The target is an alpha/beta hydrolase family protein from Tetrahymena thermophila.

Target sequence: MNIQKKANLVIFIHGFKASSLSAKGMYLKEQFEDFINPSLPISPKLQFITLDQLVQAFSQFYHQITLIGSSLGGFLSICLLKKYPNLCKVVLINPAVHCEVTLSKYIGENEDFGGTKFVLNNTHIQELSDLKTTLDEQTQKERVLLLVQTGDQLLDYKEALQYLPHAQTDIYQGGDHSYINLDQKMDLIKNFVNSV

Starting minibinder sequence: MSRLSDAEFRRRLAEAVEALDEAHEDVDEDISPLFRALLAAAESSGNPELIRRAFEYYYDQNEDNPEVRELIRRFIEILAEYER

Backbone model:
Amino acid sequence: MNIQKKANLVIFIHGFKASSLSAKGMYLKEQFEDFINPSLPISPKLQFITLDQLVQAFSQFYHQITLIGSSLGGFLSICLLKKYPNLCKVVLINPAVHCEVTLSKYIGENEDFGGTKFVLNNTHIQELSDLKTTLDEQTQKERVLLLVQTGDQLLDYKEALQYLPHAQTDIYQGGDHSYINLDQKMDLIKNFVNSV
Amino acid sequence: MSRLSDAEFRRRLAEAVEALDEAHEDVDEDISPLFRALLAAAESSGNPELIRRAFEYYYDQNEDNPEVRELIRRFIEILAEYER
């Protein structure tokens, strides 16, 4: 039986120490009809494999898959867009574009936001380095919406601007790493998702 | 169809993941990451209908593998019972 494909699925990709229960993911769940928000394992390689399998599975049902990625989830969104430049779009929210550097200071014992303990190790950092990729100019122009806040205390927003210089970009003066006032950007996000 | 409680749904999904892990390696190596990803999305996202439809597609794609089809049928049943 041939299945009529729907226009768009949103996959929210959470950041480091977060889960499917993150405030941003829970908010976005209410904004889109077709939406999934997987909790990802600790290993970056397994994070990518999980997301890659989901994109492949849902490509059977959707003409487009929009990945909305926060922080580390932004890094993973870029990696997936490189593999699927004609299927995917990405919305990057305060993305971490140099995760192998940013996360190296967390090597050792950690606790996620739900209180579960885990270990980050050098193998995980190498996996980030192995995944790291770049996007060509046309892909950035057509497939990337970059949302950054200049007040991000964890990530220098200028790094994302330099990494994705051709992306459609919204620079919010102030704010923080959590990306305050995301609701004010929902029209921009939805227009981007729905553009042909 | 009667709805599973959230706790019972998660317990049934955990058992499904164990069954997937216990299925033999020649069935699992190419398919196991996919099914694990779908179950992870169902467990966490609250959109079990989308995940069930994905499993239904893969059920049809595995006509030649009754062991895989039986695993998928179990996953579909869990998702269908949790849906409103």

Every structure and binding outcome described here is predicted by computer, and none has been measured in a laboratory.

## Round 1: Ser45Thr

The binder's Ser45, in helix 2, makes a backbone hydrogen bond to target Lys29. What does the extra methyl group of Ser45Thr do?

The ranking hardly moves, and the starting design remains the incumbent. Thr45 bonds to the backbone of target Phe35 instead, apparently an even trade.

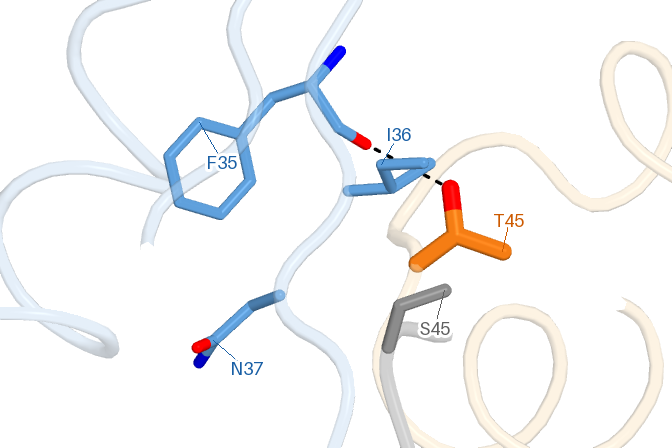
Ser45Thr, with the old side chain in gray, the new one in orange, and target Phe35, Ile36 and Asn37 in blue. These views use one predicted model apiece and draw its polar contacts as dashes; only those that persist from model to model count as bonds in the text.

## Round 2: Ala40Ser

Ala40, in the binder's helix 2, only grazes target Ser39. Does adding a hydroxyl with Ala40Ser matter?

The mutant ranks better and becomes the incumbent. Ser40 hydrogen-bonds to the backbone of target Ser39, a plausible source of the gain. The pose also shifts: binder Asp30, Pro33 and Leu34 meet target Ile49, Pro41 and Leu54, respectively, while binder Ala37 loses its packing with Thr50 and Leu54, and Ala41 leaves Leu54.

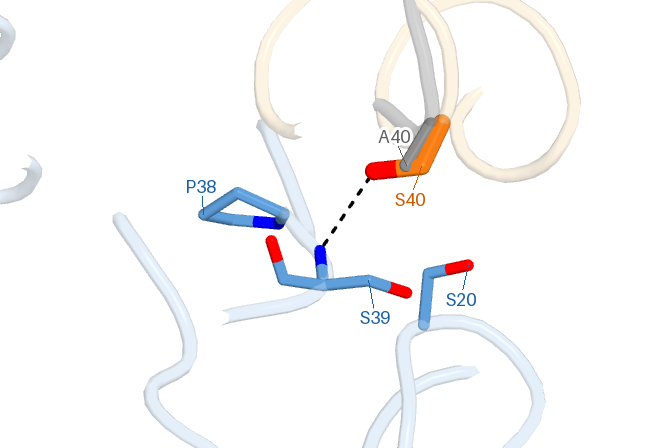
Ala40Ser near target Ser20, Pro38 and Ser39, with the old binder laid onto the new pose.

## Round 3: Asp30Pro

In helix 2, binder Asp30 now rests against target Ile49. How does the rigid ring of Asp30Pro fare?

It ranks worse and is dropped. Pro30 contacts target Leu46 and binder Tyr57 gains target Gln56, but binder Pro33 loses target Pro41. The new proline may alter how this stretch of helix sits.

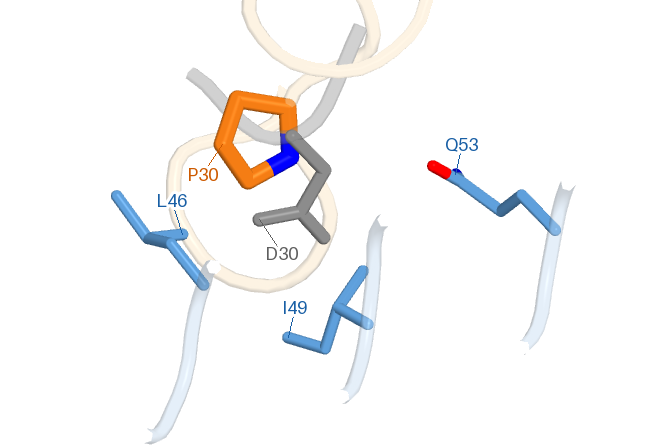
Asp30Pro beside target Leu46, Ile49 and Gln53.

## Round 4: Ser44Ala

Binder Ser44, in helix 2, lies against target Ser20 and makes a backbone hydrogen bond to Lys29. What happens when Ser44Ala removes its hydroxyl?

The result is about even, so serine stays. Alanine keeps both contacts, suggesting that the hydroxyl contributes little in this pose.

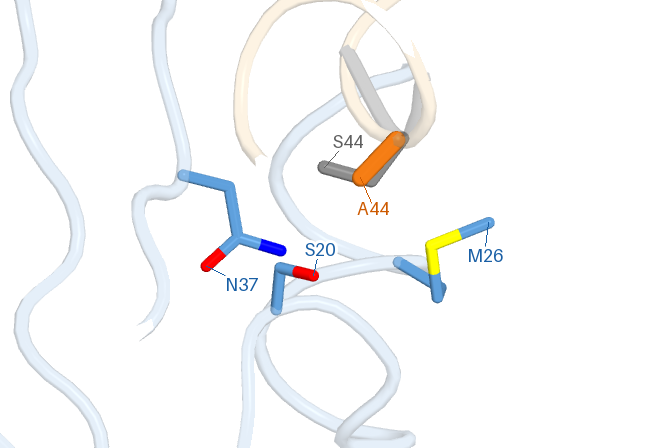
Ser44Ala with target Ser20, Met26 and Asn37.

## Round 5: Ser45Leu

In the incumbent, Ser45 sits against target Phe35. Does a larger, hydrophobic side chain, Ser45Leu, suit that neighbor?

Leucine ranks worse and is set aside. It makes a backbone hydrogen bond to target Lys29, and binder Leu50 reaches target Phe58. However, binder Ser44 loses target Ser20, and binder Asn47 loses its bond to the Phe35 backbone. The bulk probably displaces these neighbors.

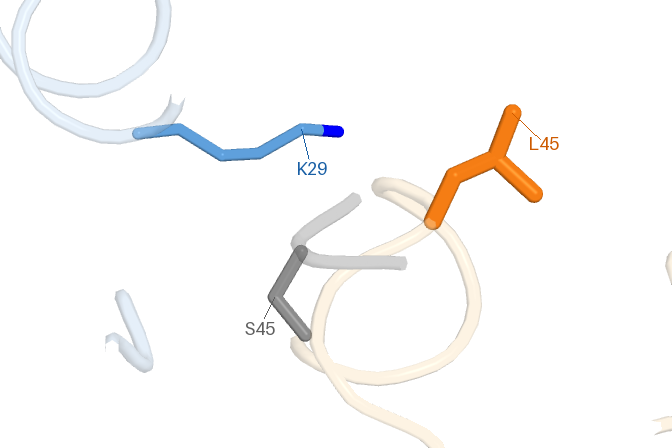
Ser45Leu near target Lys29, with the old binder laid onto the new pose.

## Round 6: Ser45Thr

Binder Ser45 still touches target Phe35. How does Ser45Thr behave in the shifted pose?

It ranks roughly level, and the incumbent stands. Thr45 hydrogen-bonds to the Phe35 backbone while binder Asn47 gives up its own bond there, and binder Ser44 parts from target Ser20. Gains and losses seem to cancel.

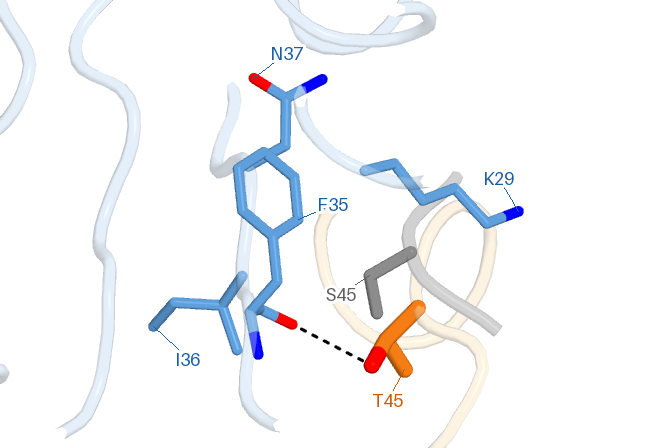
Ser45Thr among target Lys29, Phe35, Ile36 and Asn37.

## Round 7: Asn47Arg

Asn47, in a binder loop, hydrogen-bonds to the backbone of target Phe35. What comes of the long, positive side chain of Asn47Arg?

This design ranks better and takes over as incumbent. Arg47 forms a salt bridge with target Asp34 and a hydrogen bond to the backbone of Glu33. These likely outweigh both the nearby positive charge of target Lys6 and a lost contact between binder Leu50 and target Tyr62.

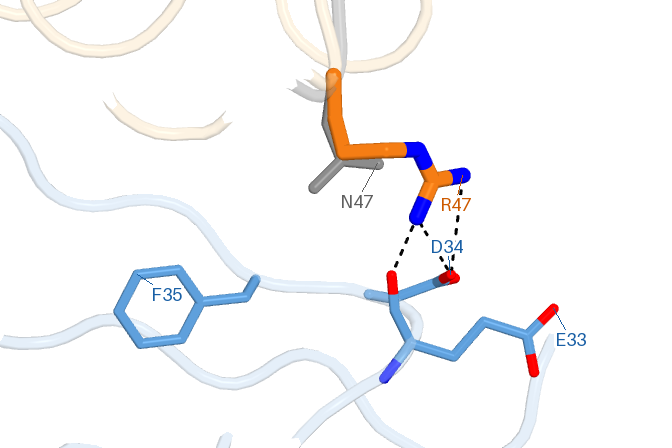
Asn47Arg with target Glu33, Asp34 and Phe35.

## Round 8: Leu50Ile

Binder Leu50, in helix 3, leans on target Asp34. Does moving its branch point with Leu50Ile make a difference?

The rank is essentially unchanged, and leucine is retained. Ile50 keeps Asp34 and adds target Phe58, perhaps offset by binder Ser44 losing target Ser20.

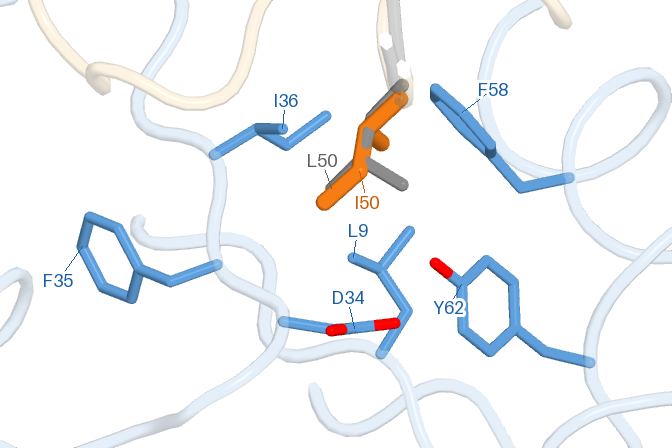
Leu50Ile amid target Leu9, Asp34, Phe35, Ile36, Phe58 and Tyr62.

## Round 9: Ile51Phe

Next along helix 3, binder Ile51 has only slight contact with target Ile36. What does the aromatic ring of Ile51Phe bring?

The design ranks far worse and is discarded. Phe51 does press against target Ile36 and Phe58, but binder Asp30, Pro33 and Ser44 lose target Ile49, Pro41 and Ser20, respectively. The ring may act as a wedge, making local contacts while lifting distant ones.

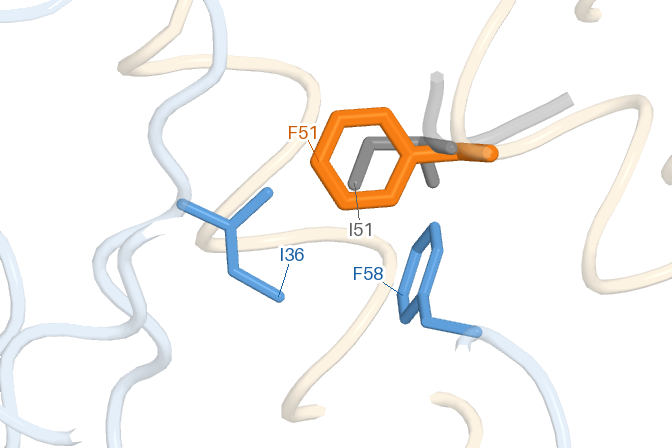
Ile51Phe next to target Ile36 and Phe58.

## Round 10: Leu34Glu

Leu34, in the binder's helix 2, nestles against target Gln53 and Leu54. How is the negative charge of Leu34Glu received?

Glutamate ranks far worse, so leucine stays. The mutant cannot be placed reliably on the target, leaving no contacts to interpret. A likely cause is the cost of stripping water from a charge beside a hydrophobic surface.

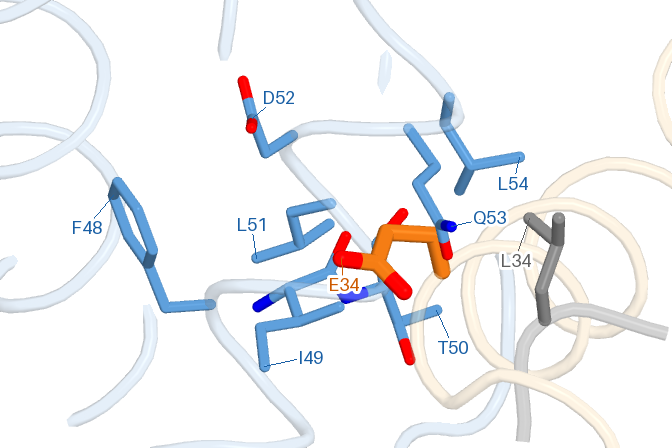
Leu34Glu laid onto the earlier pose, with target residues Phe48 through Leu54.

## Round 11: Pro33Ala

Binder Pro33, within helix 2, contacts target Pro41. What follows when Pro33Ala removes its ring?

Alanine ranks better, giving a new incumbent. It merely brushes target Pro41 and Thr50, but binder Glu29 now meets target Leu46. Alanine restores a backbone NH that proline lacks, so the benefit may come from a more regular helix.

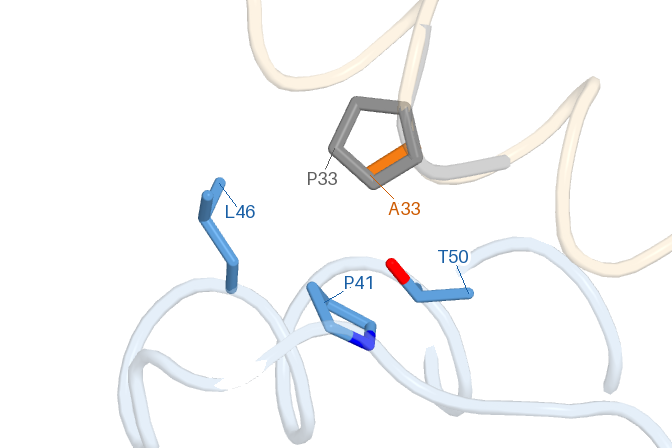
Pro33Ala with target Pro41, Leu46 and Thr50.

## Round 12: Arg47Tyr

The binder's loop residue Arg47 pairs with target Asp34 and bonds to the Glu33 backbone, close to positive Lys6. How does the uncharged ring of Arg47Tyr compare?

It ranks worse, and arginine is kept. Tyr47 scarcely reaches Asp34, binder Leu50 trades Asp34 for target Tyr62, and binder Ser45 gains target Ile36. Losing the salt bridge and hydrogen bond seems to cost more than any relief from repulsion returns.

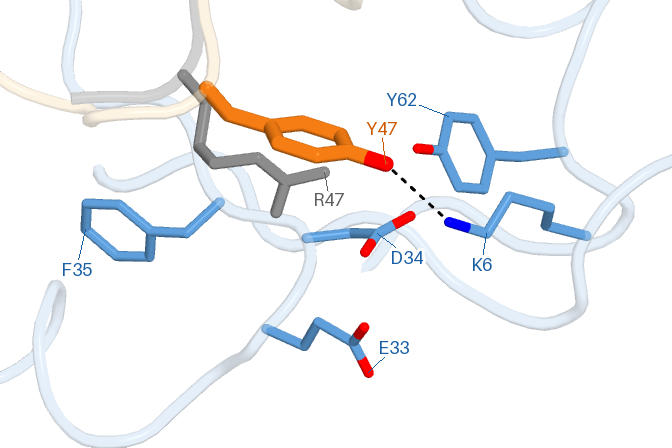
Arg47Tyr near target Lys6, Glu33, Asp34, Phe35 and Tyr62.

## Round 13: Ser45Thr

Binder Ser45 now just skims target Lys29, Phe35, Ile36 and Asn37. What does Ser45Thr do in this setting?

The two designs rank about the same, and serine remains. Thr45 stays in light contact with the first three, so its methyl appears to find little to grip.

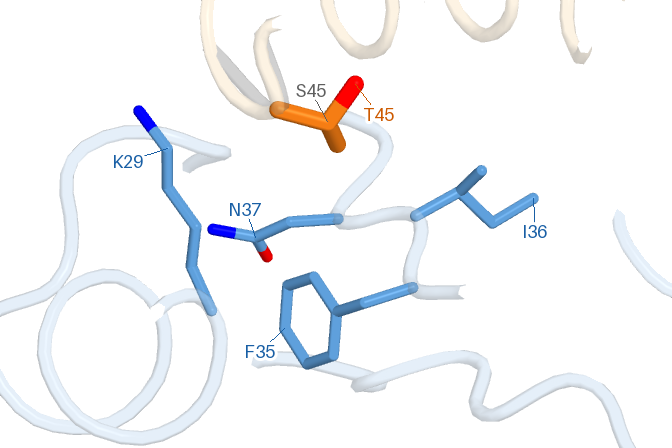
Ser45Thr alongside target Lys29, Phe35, Ile36 and Asn37.

## Round 14: Asp30Pro

Binder Asp30 now lies at the fringe of target Leu46, Ile49 and Gln53. With alanine at binder position 33, how does Asp30Pro fare?

This time it is a near tie, leaving the incumbent in place. Pro30 again contacts Leu46. Its earlier penalty may have depended on Pro33, whose contact is no longer there to lose.

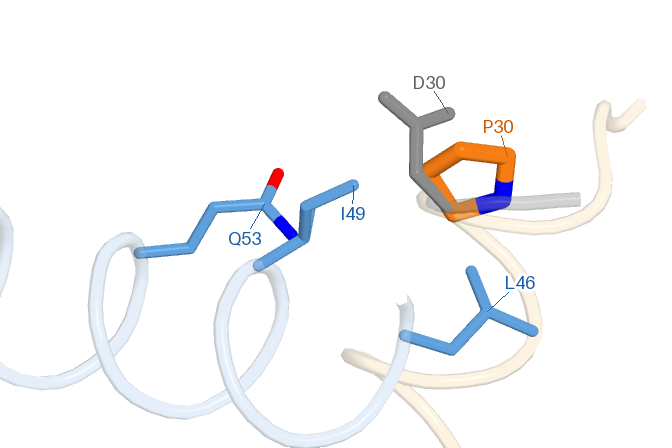
Asp30Pro with target Leu46, Ile49 and Gln53.

## Round 15: Ala37Asp

Ala37, in the binder's helix 2, lightly touches target Pro38, Ser39 and Thr50. What happens when Ala37Asp puts a carboxylate among them?

The mutant ranks far worse and is not kept. No dependable pose emerges, so contacts cannot explain the drop. Aspartate may be too large for the gap, with no positive partner for its charge.

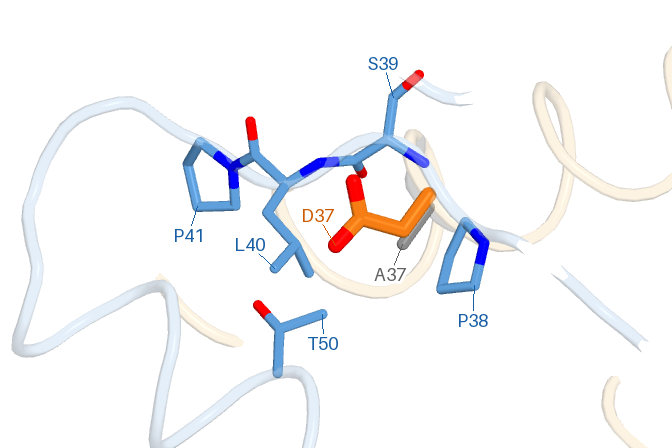
Ala37Asp laid onto the earlier pose, with target Pro38, Ser39, Leu40, Pro41 and Thr50.

## Round 16: Ser40Gln

Binder Ser40, in helix 2, fits against target Ser39 and hydrogen-bonds to its backbone. How does the longer polar side chain of Ser40Gln serve?

Glutamine ranks worse, so serine holds its place. Gln40 still touches Ser39 but loses the hydrogen bond, probably because it overshoots. Binder Ala41 also loses target Pro38, and binder Ser44 moves its bond with target Asn37 to that residue's backbone.

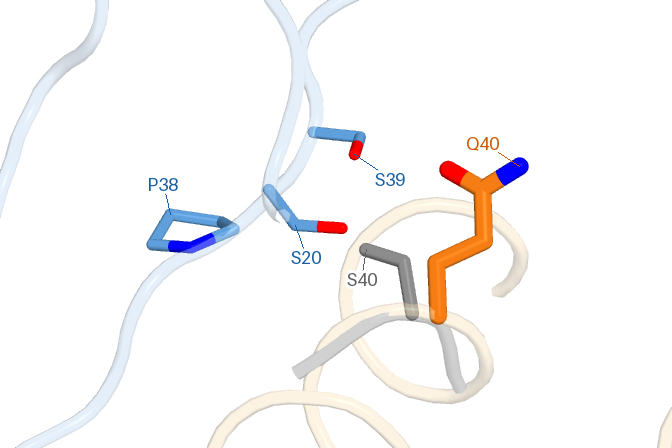
Ser40Gln beside target Ser20, Pro38 and Ser39.

## The resulting design

The best design carries Pro33Ala + Ala40Ser + Asn47Arg. It ranks far better than the start, and its interface is predicted with confidence.

Final sequence: MSRLSDAEFRRRLAEAVEALDEAHEDVDEDISALFRALLSAAESSGRPELIRRAFEYYYDQNEDNPEVRELIRRFIEILAEYER

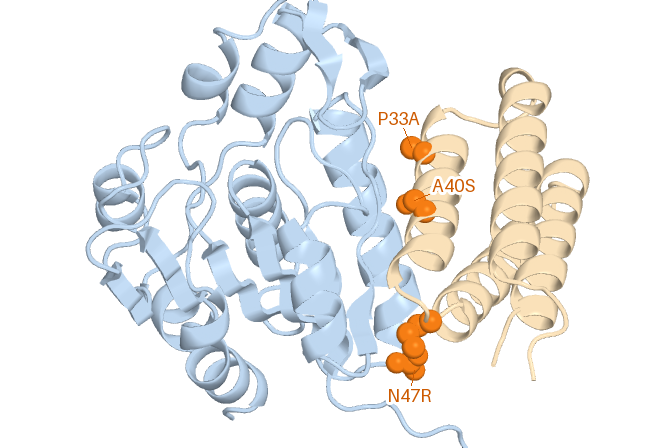
The final complex, with the target in pale blue, the binder in pale orange, and Pro33Ala + Ala40Ser + Asn47Arg as orange spheres.

## What this target wants

Along binder helix 2, the predictions favor hydrophobic packing beside small side chains. Leu34 covers target Gln53 and Leu54, with binder Leu38 also against Leu54. Alanine is preferred to proline at 33 and to aspartate at 37. Position 40 favors serine, short and able to bond to the backbone of target Ser39, over alanine or glutamine. In the loop, position 47 favors arginine, which reaches target Asp34 and the Glu33 backbone.

Binder Glu29, Ala41 and Ser44 extend the modelled interface along helix 2. In helix 3, Leu50, Arg53 and Ala54 meet target Asp34, Phe61 and Phe58, respectively, while binder Tyr57 and Tyr58 together cover target Gln53, Ala57 and Gln60. Of these binder positions, only 44 and 50 are tested, and they tolerate alanine and isoleucine, respectively. Threonine at 45 is similarly neutral.

The predictions most strongly disfavor acidic side chains at binder positions 34 and 37 and a bulky phenylalanine at 51. They also argue against leucine at 45, tyrosine in place of Arg47, and proline at 30 while Pro33 is present.